Mutating a nanobody against a winged helix-turn-helix protein

The target is a winged helix-turn-helix domain-containing protein from Erysipelotrichaceae. Its site is largely helical, mixing charged side chains with histidines and hydrophobic residues.

Target sequence: MSILLDDKTKSVCANGRNAHLTPHEYGILAYLMSHPNRTFTAEEIYRNAWNEEPYECRPIISVHIRHIREKIEVNPSQPMYLDSFWGKGYRYNQY

Starting nanobody: DVQLQASGGGSVQAGGSLRLSCVASQNVFSLGAGGWYRQVPGSQRERVALIVDDDTDYAGSVEGRFTISRDNAKNSIYLQMNNLKPEDSAVYYCRAETERDYWGQGTQVTVSS

In silico complex, binder last:
Amino acid sequence: MSILLDDKTKSVCANGRNAHLTPHEYGILAYLMSHPNRTFTAEEIYRNAWNEEPYECRPIISVHIRHIREKIEVNPSQPMYLDSFWGKGYRYNQY
Amino acid sequence: DVQLQASGGGSVQAGGSLRLSCVASQNVFSLGAGGWYRQVPGSQRERVALIVDDDTDYAGSVEGRFTISRDNAKNSIYLQMNNLKPEDSAVYYCRAETERDYWGQGTQVTVSS
């Protein structure tokens, strides 16, 4: 339970590491963390973080999720915090 | 089938500049991420720069010296490398990330002191 966001610097502290998040990485992670344990579709995430209607957004969201995992997860290929659900979307797990 | 071709490497003195190019056979850089990675023999390939939509991200060791860019009309990404250091010597690979990964064959950058 050691994920901390800093809106001023667009950074995250996770597992004793600090990392800078790009604007959309920050927007995605902040959105999911403010609604823990809820699954959101790629389209819902895009609409919130981009403030635009989605267009072919699934690969963009998938790539952003992958890059966020590389910054916050101990093992990005077996995520604990930022989970994917086949055919449903993504969820931030609060522990 | 998507193919990526990296070019623009070469030898340069420390403090010099190089511009790498990567051309994709299809429009993949606008549908996902473009990236530049580098590898020294015996080490893991490390991420240098990413561009996703209009966001960019850089390794701390190259921040302020390298700039990634994309030209969707040419299906290409670029890496402008300024103030090169001997530590930047490596094979540089471009990557396209969609739901699948595509890698270029690499281009050698050698920076002599």

Every structure and binding outcome here comes from computation, not experiment. Numbering is sequential along each chain, with no antibody scheme. Each variant is made from and compared with the parent sequence, the best design so far.

1. Q: What does D101Y do in the binder's CDR3 loop? A: The variant is predicted to bind more weakly. Asp101 forms a salt bridge with target Arg66, which neutral tyrosine cannot replace, and the variant has no reliable modelled pose.

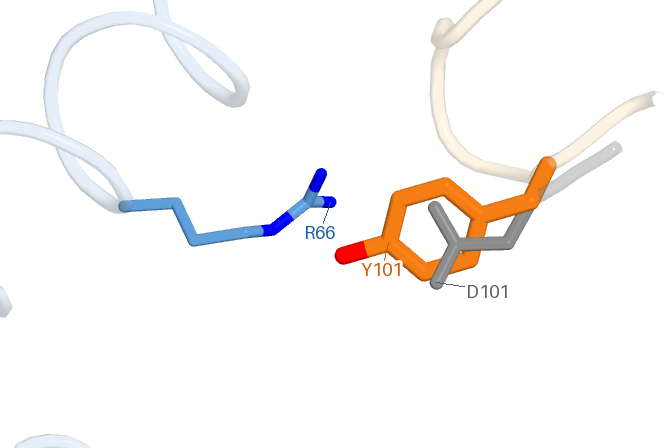
D101Y beside target Arg66, with the old side chain gray, the new one orange and the target's residues blue. Only one of the repeated predictions is pictured each time, with dashes for its possible hydrogen bonds; the text follows the consensus of the predictions, so the two can differ.

2. Q: What happens with D57N in CDR2 and E97D in CDR3? A: Predicted binding is far weaker. Binder Asp57 pairs with target Lys71, while binder Glu97 pairs with target Arg66 and hydrogen-bonds to His67. One mutation removes a charge and the other shortens a side chain, but the new pose is uncertain and their effects cannot be separated.

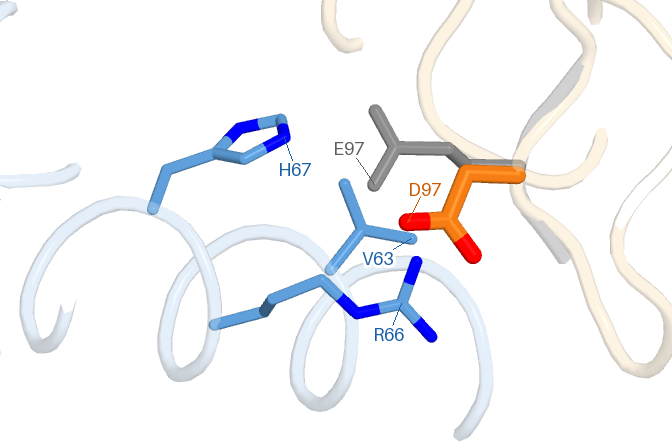
E97D with target Val63, Arg66 and His67, the variant overlaid on the earlier pose.

3. Q: How does A33L in CDR1 fare? A: It is predicted to bind more weakly. Ala33 only grazes target Val63 and His67. Leucine may be too bulky for that space, though no dependable pose emerges to confirm this.

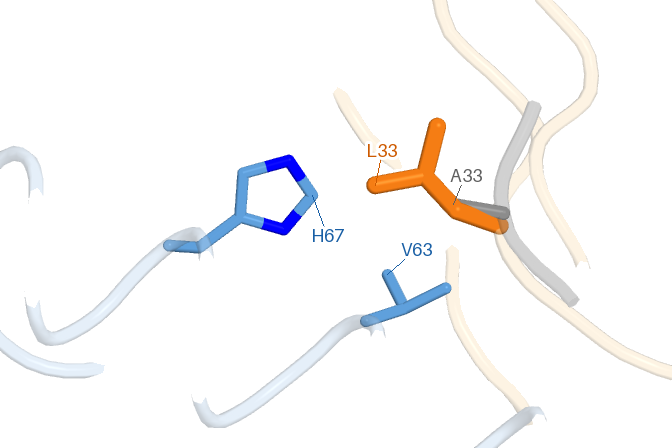
A33L with target Val63 and His67.

4. Q: What about D101T in CDR3? A: This variant is expected to bind far more weakly, and its placement is uncertain. Threonine, like tyrosine, lacks the charge to pair with target Arg66, suggesting that the salt bridge matters in this parent sequence.

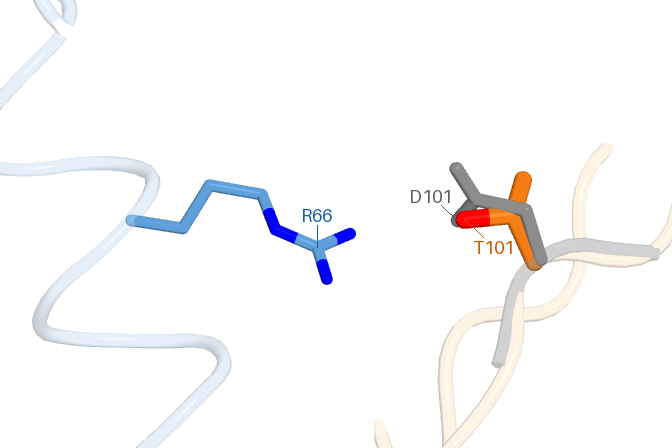
D101T with target Arg66, the variant overlaid on the earlier pose.

5. Q: What follows from D57V in CDR2? A: Weaker binding is predicted, with no settled pose. Asp57 rests against target Thr22 and pairs with Lys71, but also lies near the like-charged Glu25. Losing the attraction probably costs more than valine saves in repulsion.

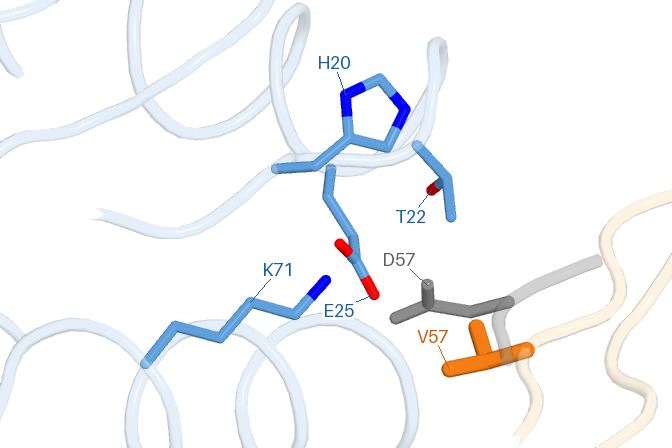
D57V with target His20, Thr22, Glu25 and Lys71.

6. Q: What do D53K in CDR2 and R100G in CDR3 do together? A: The variant is predicted to bind more tightly and becomes the parent sequence. Asp53 hydrogen-bonds to target Trp50. The longer Lys53 lies against target Tyr46, Trp50 and Ile60, hydrogen-bonds to Tyr46 and forms a salt bridge with Glu52. Neither Arg100 nor Gly100 makes lasting contact, so lysine is the likelier cause, although neither mutation is tested alone.

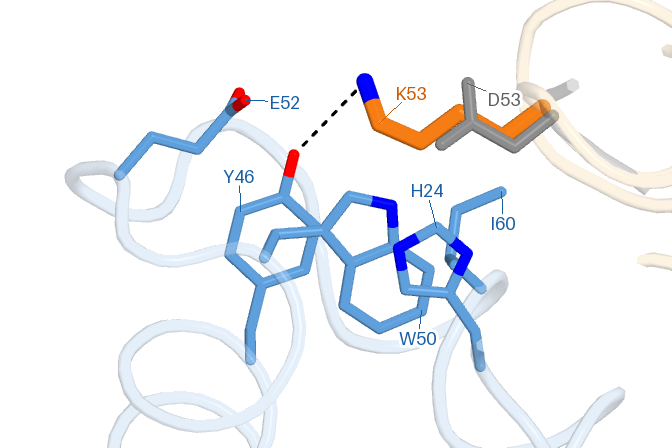
D53K with target His24, Tyr46, Trp50, Glu52 and Ile60.

7. Q: How does D57R in CDR2 compare? A: It is predicted to bind far more weakly. Arginine puts a positive charge where aspartate pairs with target Lys71. Repulsion is plausible, despite nearby target Glu25, but the variant cannot be placed reliably.

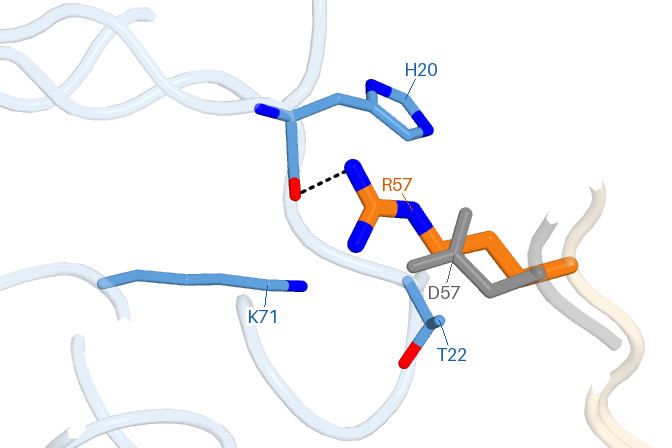
D57R with target His20, Thr22 and Lys71.

8. Q: What comes of E97Y with D101Q, both in CDR3? A: Computed binding is far weaker, and the pose is unresolved. Glu97 engages target Arg66 and His67, whereas Asp101 has no stable contact in this parent sequence. That points toward the loss of Glu97, without isolating it.

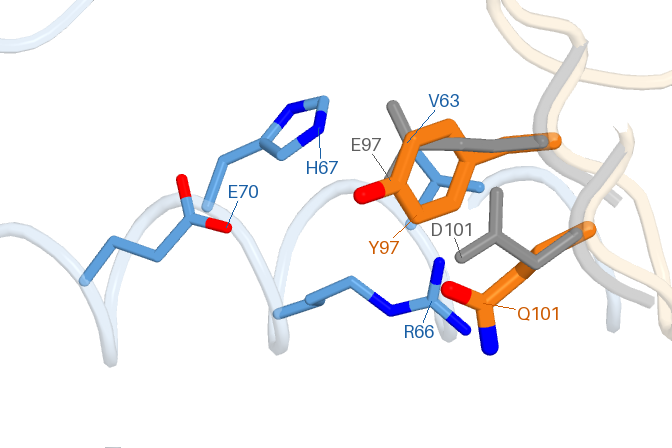
E97Y and D101Q with target Val63, Arg66, His67 and Glu70, overlaid on the earlier pose.

9. Q: What does L31K do in CDR1? A: The variant is predicted to bind more tightly, and the mutation is carried forward. Leu31 brushes target Glu56, Pro59 and Ile60, and lysine brushes only the last two. These faint contacts do not explain the gain.

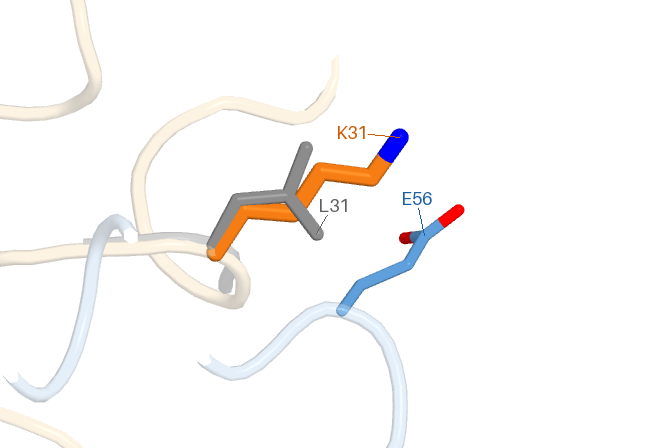
L31K with target Glu56.

10. Q: What is the effect of D55A in CDR2? A: Far weaker binding is predicted, with no trustworthy pose. Asp55 sits against target Thr22 and His24 and hydrogen-bonds to both, including the His24 backbone. Alanine's methyl group can make none of these bonds, which probably anchor the loop.

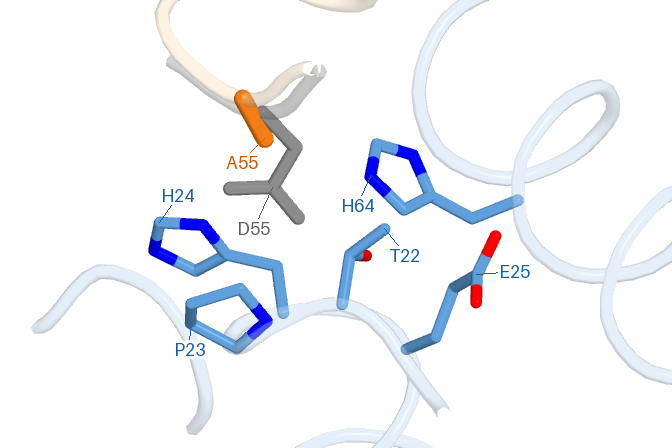
D55A with target Thr22, Pro23, His24, Glu25 and His64, overlaid on the earlier pose.

11. Q: How do K31L in CDR1 and D57L in CDR2 fare together? A: The variant is expected to bind far more weakly. Leu31 regains its light touch on target Glu56, while Leu57 still meets target Thr22 but cannot pair with Lys71. Hydrogen bonds also disappear between binder Asp54 and target Trp50, and between binder Asp55 and the target's His24 backbone. Both mutations may contribute.

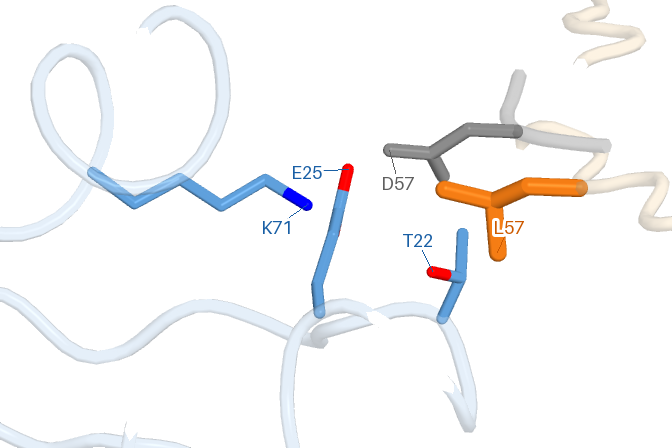
D57L with target Thr22, Glu25 and Lys71.

12. Q: What about T56G in CDR2? A: It is predicted to bind far more weakly. Thr56 only skims target Thr22, and glycine makes no lasting contact. Binder Val52 gains contact with target Ile60, but binder Asp54 loses its bond to Trp50 and binder Asp55 its packing against Thr22. Glycine's flexibility may unsettle the loop.

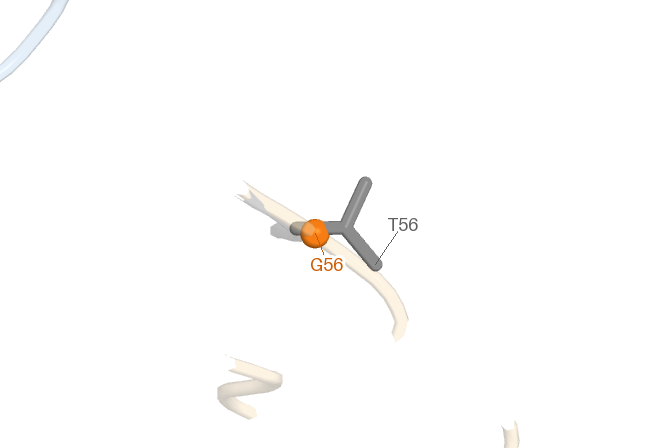
T56G, with the old binder overlaid on the new pose and no target residue near enough to draw.

13. Q: What happens with D55L in CDR2? A: Modelled binding is far weaker. The nanobody adopts a different pose, with Leu55 against target Gln78 and Met80 instead of Thr22 and His24. As with alanine, losing aspartate's hydrogen bonds seems to release the loop from its site.

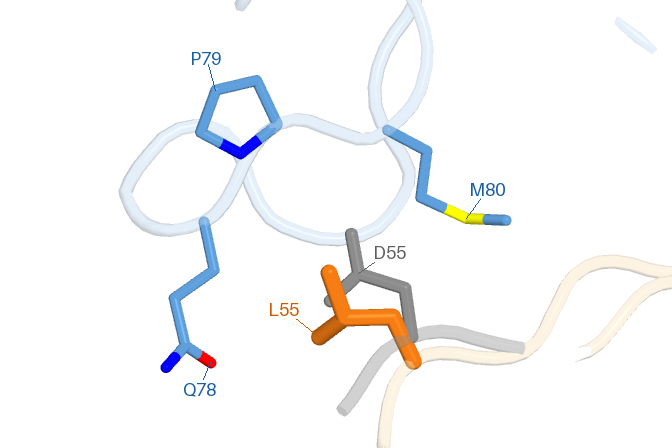
D55L with target Gln78, Pro79 and Met80, the old binder overlaid on the new pose.

14. Q: How does E97I in CDR3 perform? A: The variant is predicted to bind far more weakly and has no clear pose. Isoleucine can supply neither the salt bridge to target Arg66 nor the hydrogen bond to His67. This single mutation supports the inference that Glu97 matters in its own right.

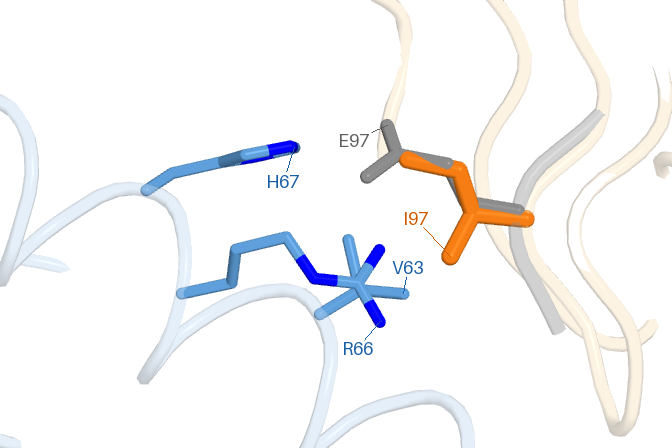
E97I with target Val63, Arg66 and His67, overlaid on the earlier pose.

15. Q: What follows from K31M in CDR1? A: Weaker binding is predicted. Methionine grazes target Pro59 and Ile60 as lysine does, and also Glu56. Elsewhere, binder Arg47 loses its salt bridge to target Glu70, although binder Asp57 is no longer close to the like-charged Glu25. The effect may therefore be indirect.

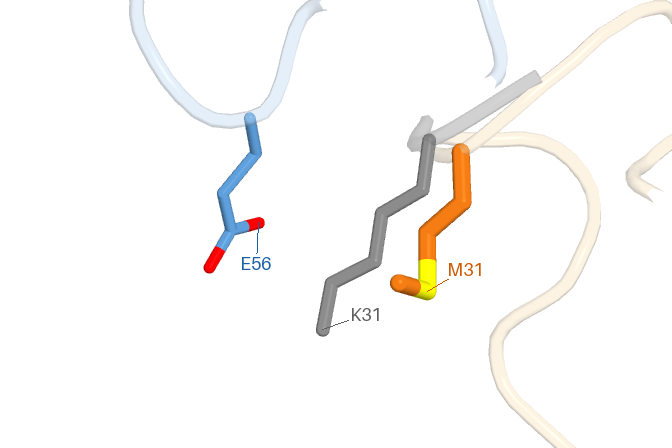
K31M with target Glu56.

16. Q: What does L50Y do in CDR2? A: The variant is predicted to bind far more tightly and becomes the parent sequence. Tyrosine keeps leucine's packing against target His67, reaches Thr22, and hydrogen-bonds to Glu25 and Lys71. A ring tipped with a hydroxyl appears to suit this partly charged patch, outweighing the lost bond between binder Asp54 and target Trp50.

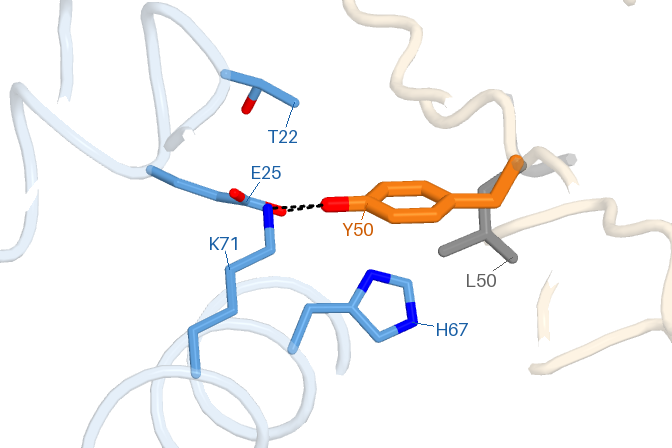
L50Y with target Thr22, Glu25, His67 and Lys71.

17. Q: What comes of V52L with D55S, both in CDR2? A: Predicted binding is far weaker. Leu52 meets target Ile60 instead of Val63 and His64, and Ser55 loses aspartate's hold on Thr22 and His24. As the pose shifts, binder Ala33, Arg95 and Thr98 gain contacts with target Val63, Glu70 and Arg66, respectively. However, binder Arg47 parts from Glu70, and binder Tyr50 from Thr22 and Glu25. Neither mutation can be blamed alone.

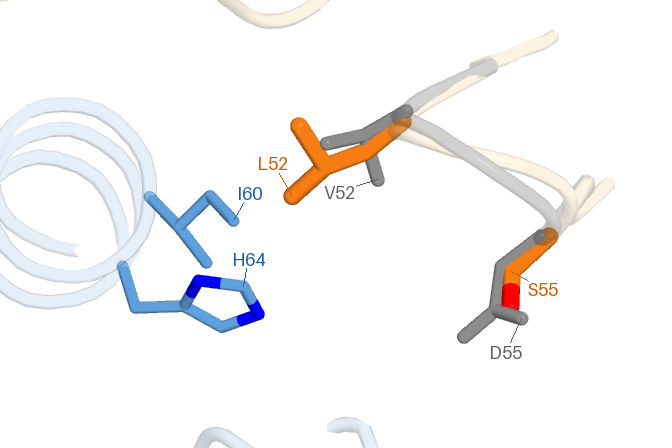
V52L and D55S with target Ile60 and His64, the old binder overlaid on the new pose.

The best design overall is variant 16, carrying L31K, L50Y, D53K and R100G. It is predicted to bind far more tightly than the starting nanobody, with a confidently modelled interface.

Final sequence: DVQLQASGGGSVQAGGSLRLSCVASQNVFSKGAGGWYRQVPGSQRERVAYIVKDDTDYAGSVEGRFTISRDNAKNSIYLQMNNLKPEDSAVYYCRAETEGDYWGQGTQVTVSS

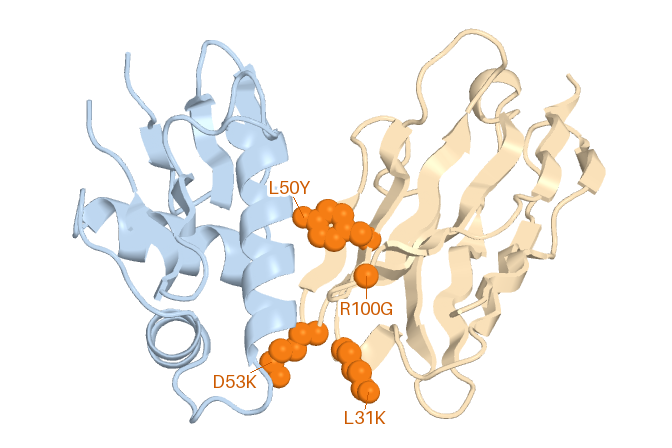
The final complex, with the target pale blue, the binder pale orange and side chains that differ from the start as orange spheres.

The predictions favor a binder whose CDR2 carries most of the interface. They prefer a hydrogen-bonding aromatic, Tyr50, against target Thr22, Glu25, His67 and Lys71, along with two short acids: Asp55 for target Thr22 and His24, and Asp57 for target Lys71. Compact Val52 covers target Val63 and His64, and long Lys53 reaches target Tyr46 and Trp50, though neither position is varied alone.

Outside CDR2, the predictions favor binder Glu97 facing target Arg66 and His67, and the best design retains the salt bridge from framework Arg47 to target Glu70. Lysine is preferred at binder position 31, for unclear reasons. Changes to avoid, as modelled, are replacing the binder's acids at 55, 57 or 97, adding bulk at 33 and placing glycine at 56. Keeping binder Asp101 is also favored, although its salt bridge is absent from the final interface.